Client: The target is large ribosomal subunit protein uL18 from a Marinimicrobia bacterium.

Target sequence: MGHHKSIIKRKERRRNRSKKTSFANPKRNRLVIHRSLKHFEAQIINDFEGHTVLSSSSKGKDLRSKLKNLKSKIDLSIKVGEDLAIKAKKMKIKSVVLDRNSYPYHGRVKAFVESARKNGLNL

Starting minibinder: QSMMERIADRLIELLKEVIDYVDERESTDEQDIAYEMANKLLYDIEEGRYSEYTLEEAIYYIRRLRRLIAQ

Predicted complex (target, then binder):
Amino acid sequence: MGHHKSIIKRKERRRNRSKKTSFANPKRNRLVIHRSLKHFEAQIINDFEGHTVLSSSSKGKDLRSKLKNLKSKIDLSIKVGEDLAIKAKKMKIKSVVLDRNSYPYHGRVKAFVESARKNGLNL
Amino acid sequence: QSMMERIADRLIELLKEVIDYVDERESTDEQDIAYEMANKLLYDIEEGRYSEYTLEEAIYYIRRLRRLIAQ
Repeated sequence: MGHHKSIIKRKERRRNRSKKTSFANPKRNRLVIHRSLKHFEAQIINDFEGHTVLSSSSKGKDLRSKLKNLKSKIDLSIKVGEDLAIKAKKMKIKSVVLDRNSYPYHGRVKAFVESARKNGLNL
Repeated sequence: QSMMERIADRLIELLKEVIDYVDERESTDEQDIAYEMANKLLYDIEEGRYSEYTLEEAIYYIRRLRRLIAQ
């Protein structure tokens, strides 16, 4: 099977990049996610002040007991979404802009986002 | 809707099926590596960033994941 997708992907990435640069949202915090092979992590970042406001991670000690017996990566993502939304509520953060890091909106990412929404975070 | 768009829509469904299988269970390292490629292809196809080559690659990774899952 031949592979020459890099030419097409480069062209599309260039168009996509230019469309996004003028619409960065300086008014809202940015929710950044990282999906590794076994874990799911999220951070809410204040780009205006240049720091991370809060985070949640399936590797984190504060989630360890809730994740101890889970085998599904979907379930881990759900718990991270719940934890992130609870932390955001305590910090009075109601709304964020999701940075999907070029992940498809499906599976673990979708489960995370829907869990965060169910627990009160607007994204 | 063109024939390529119909094929892309079907491949999106099939990519989601194999991705869901891996996400719902413990998985092998080989499954996880192919899963990451399937996720990248799903993103590109859903965003309209695909050619016939992209769709051929999606077919390849759907088949590879099915084989790995059947082991």

Consultant: Every structure and change in binding discussed here is a prediction rather than a measurement.

Client: What happens when the binder's Tyr35 goes to Asp?

Consultant: Tyr35, on helix 2, only grazes target Arg35 and Arg108. Predicted binding is much stronger with Asp, and this candidate becomes the incumbent, the design that subsequent substitutions build on. Asp35 forms salt bridges with target Arg35 and Lys73, so a negative charge probably suits this basic patch. Binder Asp23 and Asp29 also gain salt bridges to target Lys73 and Lys38, respectively, while binder Ser27 loses its hydrogen bond to that Lys73.

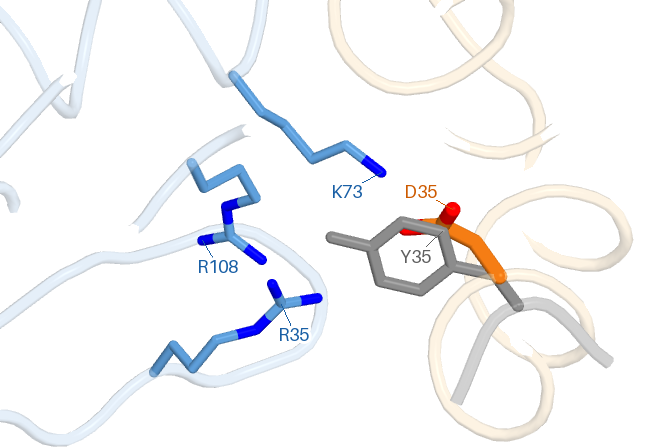
Tyr35 to Asp, with the old side chain gray, the new one orange, and target Arg35, Lys73 and Arg108 blue. Each close-up shows one of several predicted models, with close polar atoms joined by dashes; some don't hold up in repeat predictions, and the text doesn't count them.

Client: What about Glu26 to Trp?

Consultant: Glu26, in the loop after helix 1, rests against target Lys71, and their backbones share a hydrogen bond. The substitution is predicted to impair binding, so Glu stays. Trp lies along target Leu70 through Lys73 and hydrogen-bonds to the Leu70 backbone, but binder Asp35 loses its salt bridge to Lys73. The added surface may not repay the lost charge attraction.

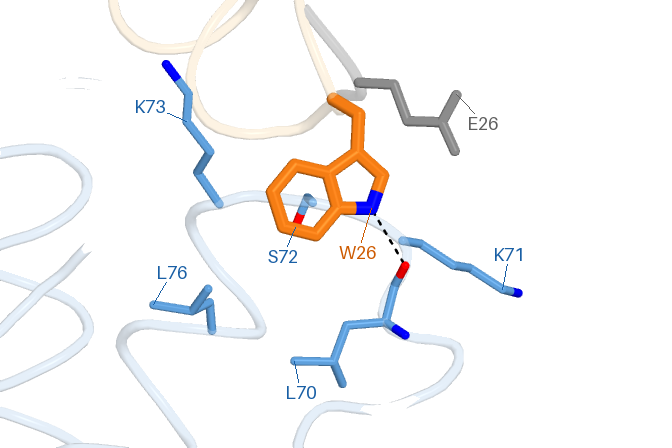
Glu26 to Trp near target Leu70 through Lys73, with the old binder laid onto the new pose.

Client: And Asp20 to Pro?

Consultant: Asp20, on helix 1, touches and hydrogen-bonds to target His106. This candidate is far less likely to bind, by the model, and is dropped. No reliable bound arrangement emerges. Proline probably distorts the helix as well as removing the side chain's hydrogen bond.

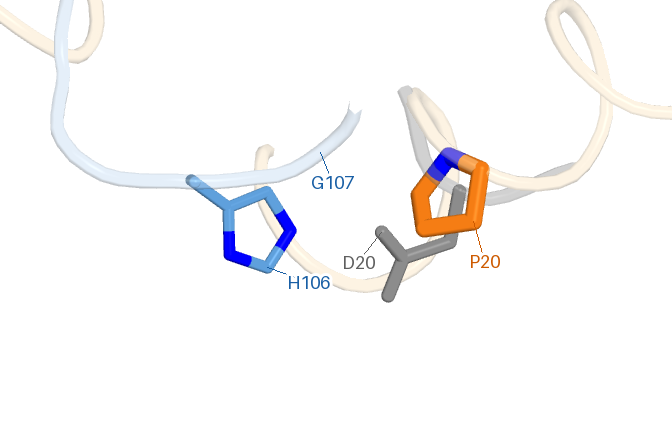
Asp20 to Pro, overlaid on the earlier pose beside target His106 and Gly107.

Client: How does Glu24 to Arg fare?

Consultant: Glu24, on helix 1, just brushes target Ser72 and Ile74. Arg is expected to enhance affinity and joins the incumbent. It settles against target Ile74, while binder Ile19 gains contact with target His106. Arginine's long hydrocarbon stem may make a better neighbour for the nonpolar isoleucine.

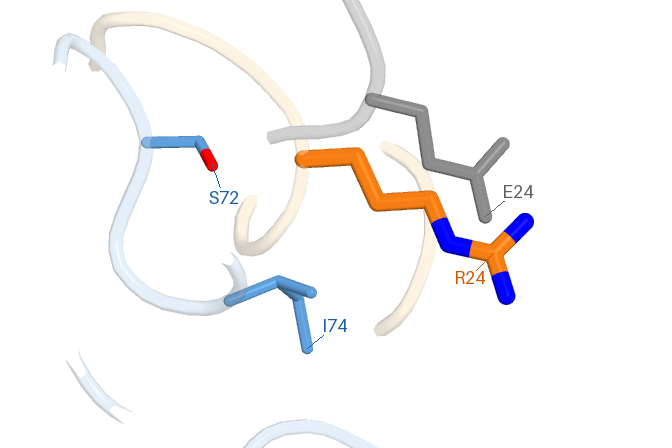
Glu24 to Arg beside target Ser72 and Ile74.

Client: What does Arg66 to Leu do?

Consultant: Arg66, on helix 3, has no consistent contact with the target. The substitution is predicted to be neutral and is not kept. Leu makes none either, which probably explains this. Elsewhere, binder Ile33 replaces binder Glu36 against target Leu37.

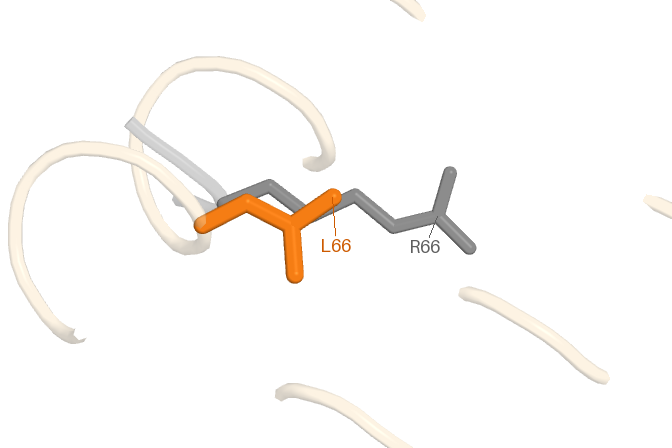
Arg66 to Leu, with no target residue close enough to draw.

Client: And Glu36 to Asp?

Consultant: Glu36, on helix 2, forms a salt bridge with target Arg35 and leans on target Leu37. Predicted binding is about the same, so the incumbent stands. Asp preserves both interactions, suggesting that either acid can reach.

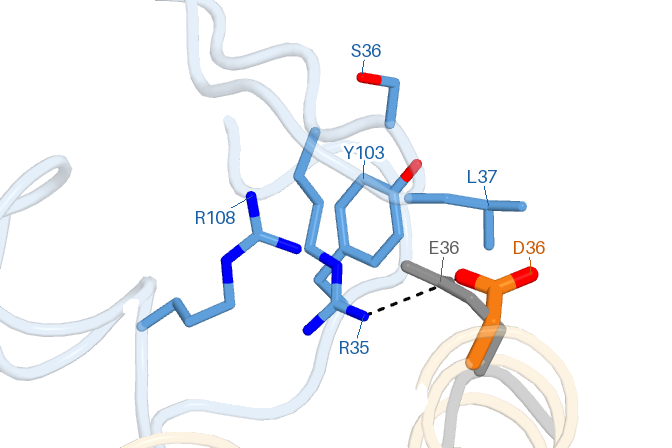
Glu36 to Asp near target Arg35, Leu37, Tyr103 and Arg108.

Client: Suppose Leu41 to Asp comes with Glu46 to Asp?

Consultant: Both lie on helix 2, where Leu41 has no stable target partner and Glu46 only skims target Pro104. The pair is predicted to be strongly deleterious and is discarded. The binder has no dependable placement. A charge replacing leucine might destabilize its fold, but neither substitution is tested alone.

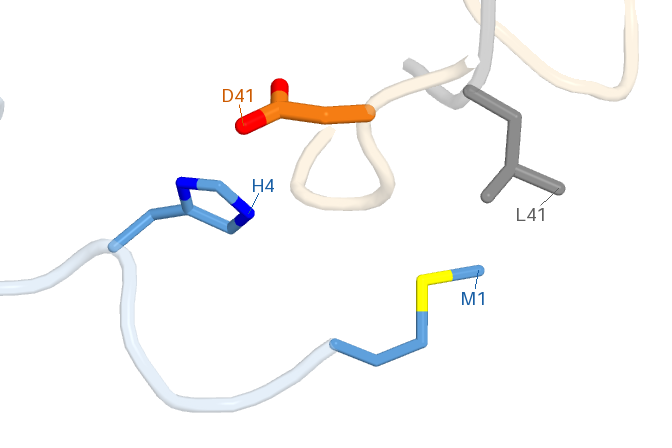
Leu41 to Asp, overlaid on the earlier pose near target Met1 and His4.

Client: What about Asp29 to Gln with Glu57 to Trp?

Consultant: Asp29, on helix 2, pairs with target Lys38, while Glu57, on helix 3, has no lasting target contact in the incumbent. This candidate is expected to reduce affinity and is set aside. Neither new residue engages the target steadily. The lost salt bridge is a plausible cause, though Trp57 may contribute.

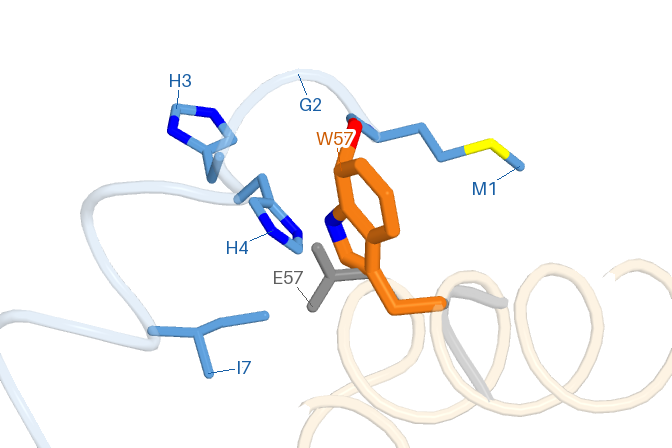
Glu57 to Trp near target His3, His4 and Ile7, with the old binder laid onto the new pose.

Client: And Asp20 to Lys together with Glu26 to Asp?

Consultant: Asp20 hydrogen-bonds to target His106, and Glu26 lies against target Lys71. Predicted binding is much weaker, so neither substitution is kept. The complex is too uncertain to assign contacts. Lysine may sacrifice the histidine bond and be repelled by the basic surface, but this pair cannot separate the effects.

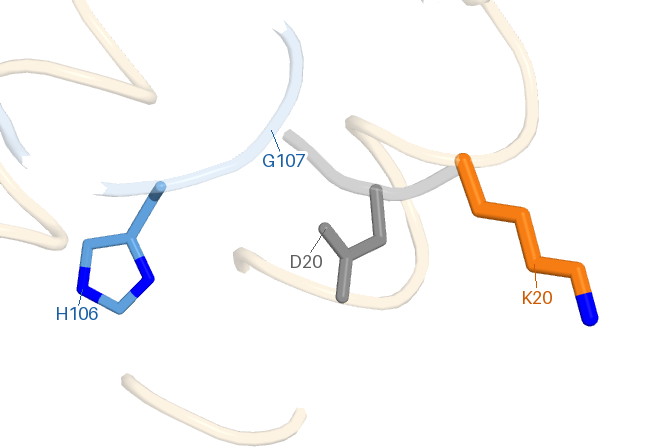
Asp20 to Lys beside target His106 and Gly107.

Client: What does Glu26 to Asp do alone?

Consultant: The starting contact is again with target Lys71. The substitution is predicted to impair binding severely, so Glu remains. Asp makes a backbone hydrogen bond with that lysine but no longer nestles against it. With Trp also unfavorable, glutamate's combination of reach and charge seems important, although the contacts hardly explain so large a loss. The previous result therefore need not be due to Lys20.

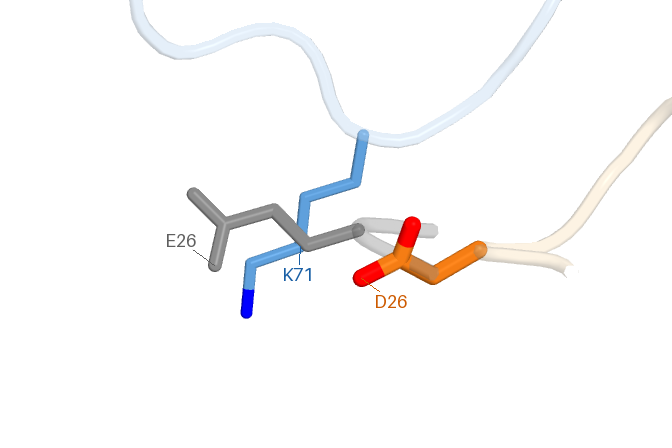
Glu26 to Asp beside target Lys71.

Client: How about Asp23 to Phe with Thr28 to Asp?

Consultant: Asp23, on helix 1, makes backbone hydrogen bonds with target Lys73 and Ile74, pairs with that lysine's charge, and touches target Ile74 and Arg108. Thr28, in the loop, scarcely reaches target Lys38. By the model, this candidate is much less likely to bind, and it is rejected. No trustworthy pose emerges. A bulky, uncharged ring may fit poorly among these basic residues, but Asp28 could share the blame.

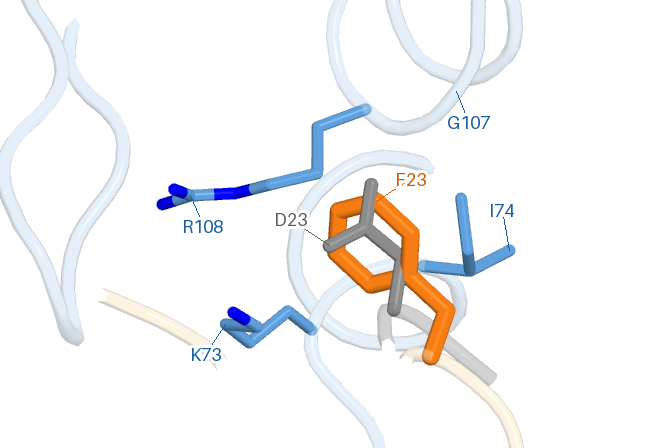
Asp23 to Phe, overlaid on the earlier pose near target Lys73, Ile74 and Arg108.

Client: And Asp23 to Glu with Glu36 to Asp?

Consultant: Asp23 engages target Lys73, Ile74 and Arg108, while Glu36 meets target Arg35 and Leu37. The pair is predicted to be beneficial, and both enter the incumbent. Glu23 gives up the Lys73 salt bridge, retains the other contacts and adds a hydrogen bond to the backbone of target Arg108. Asp36 keeps its predecessor's partners. Since Asp36 alone appears neutral, the longer reach of Glu23 is the likelier cause.

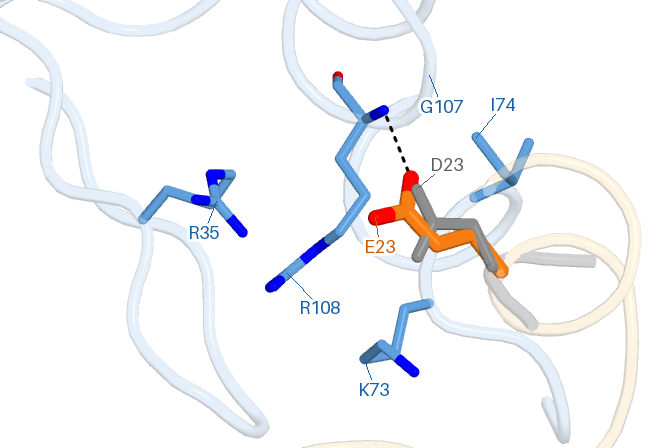
Asp23 to Glu among target Arg35, Lys73, Ile74 and Arg108.

Client: What follows from Glu56 to Arg?

Consultant: Glu56, on helix 3, lacks a regular target partner. Expected affinity is essentially unchanged, and the incumbent holds. Arg56 also stays out of the interface. Binder Glu23 gains a salt bridge to target Arg35, without evident benefit.

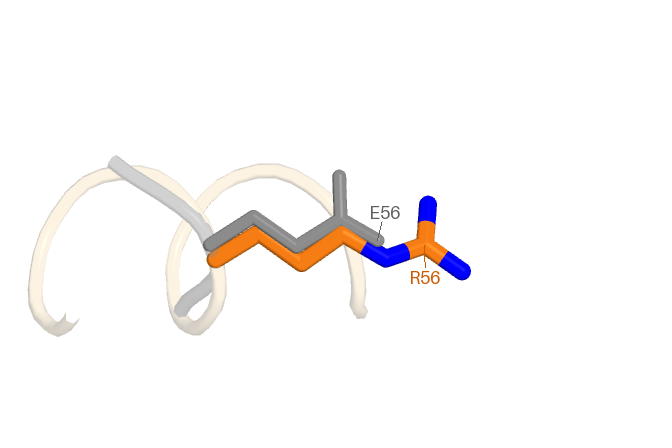
Glu56 to Arg, with no target residue within drawing range.

Client: And Thr28 to Ser?

Consultant: In this incumbent, the loop's Thr28 has no persistent target contact. Ser is predicted to be deleterious and is not adopted. It finds no partner either, but the binder shifts, and its Asp20 no longer rests against target His106. Threonine's branched side chain may help shape the loop, an indirect explanation at best.

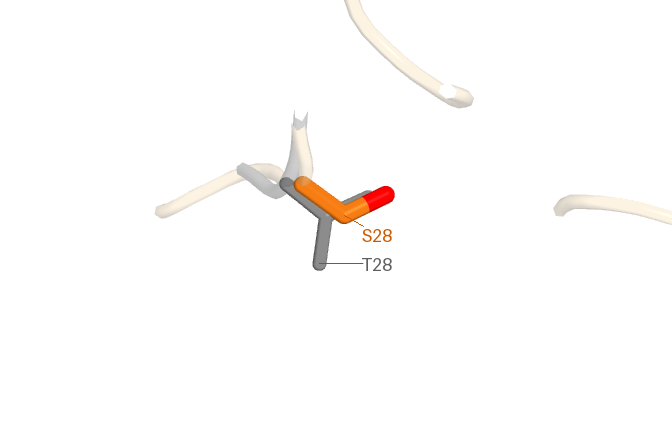
Thr28 to Ser, with no target residue near enough to show.

Client: How does Met37 to Lys turn out?

Consultant: Met37 sits on helix 2 without steadily touching the target. Predicted binding hardly moves, so Met stays. Lys is likewise unengaged, and a salt bridge between binder Glu23 and target Arg35 again appears with no clear effect.

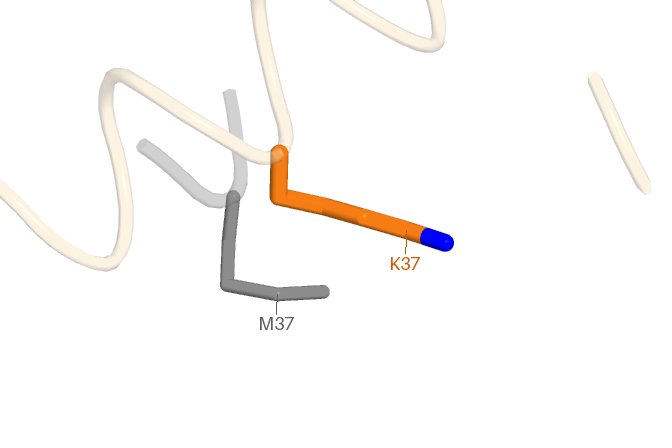
Met37 to Lys, with no target residue close enough to appear.

Client: What about Tyr53 to Arg plus Glu56 to Arg?

Consultant: Neither of these helix 3 residues holds on to the target. The candidate is predicted to be neutral and is not carried forward. The arginines make no stable target contacts, so their charge is probably too distant to matter.

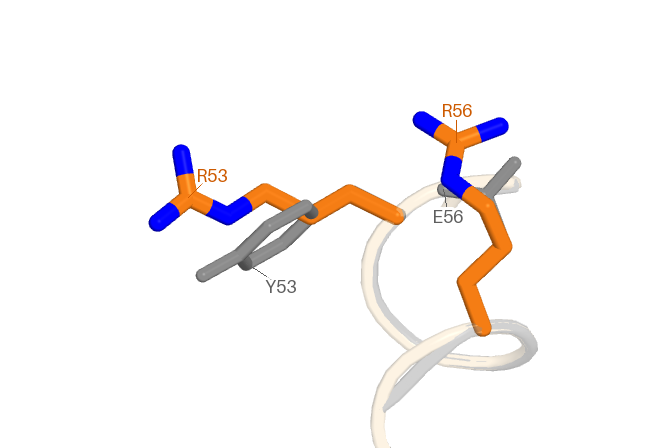
Tyr53 to Arg and Glu56 to Arg, with the old binder laid onto the new pose and no target residue nearby.

Client: And Arg66 to Leu on this incumbent?

Consultant: Arg66 still lies outside the interface. Predicted binding is again about level, and Arg is retained. Leu remains unengaged, while binder Lys16 gains a backbone hydrogen bond to target His106 that seems to add little.

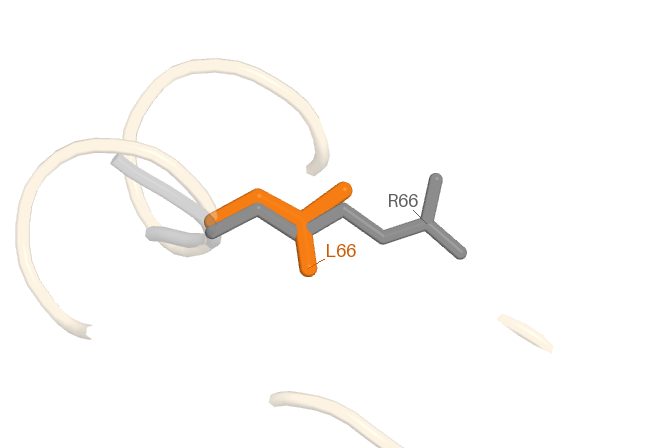
Arg66 to Leu, with no target residue in drawing range.

Client: Which design comes out best overall?

Consultant: The incumbent carrying Asp23 to Glu, Glu24 to Arg, Tyr35 to Asp and Glu36 to Asp. Its predicted binding is much stronger than the starting design's, and its interface is modelled with confidence.

Its sequence is: QSMMERIADRLIELLKEVIDYVERRESTDEQDIADDMANKLLYDIEEGRYSEYTLEEAIYYIRRLRRLIAQ

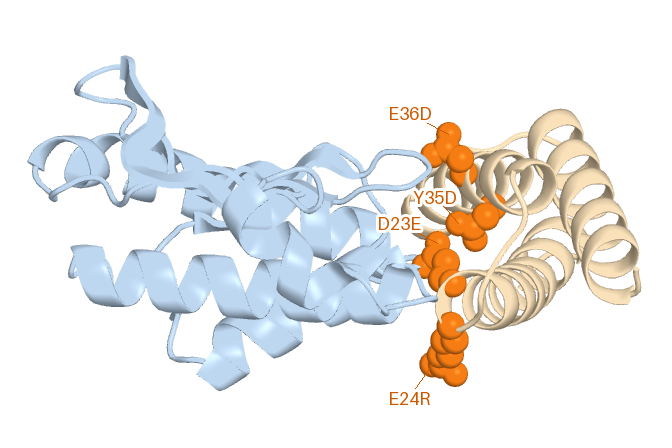
The whole final complex, with the target pale blue, the binder pale orange and side chains that differ from the start as orange spheres.

Client: So what does this target want from a binder?

Consultant: The predictions favor acids facing its basic residues. Binder Asp29 and Asp32 pair with target Lys38, Asp32 also with target Lys73, and either acid at position 36 with target Arg35. They also favor Glu at binder position 23, reaching the backbone of target Arg108, and Glu at 26, against target Lys71. Binder Asp35 and Arg24 each improve predicted binding when introduced, Asp35 greatly, though neither shows a steady contact in the final complex.

The target's loop from Ser102 to His106 takes mostly close-fitting contacts from binder Lys16, Ile19, Asn39, Leu42 and Tyr43, whose alternatives are untested, plus a hydrogen bond from binder Asp20.

In the binder, the predictions argue against Pro at 20, Asp or Trp at 26, and Ser at 28. Phe at 23, Gln at 29 and Asp at 41 are suspect, but only from paired substitutions. The changes tried at 37, 53, 56 and 66 offer no predicted gain.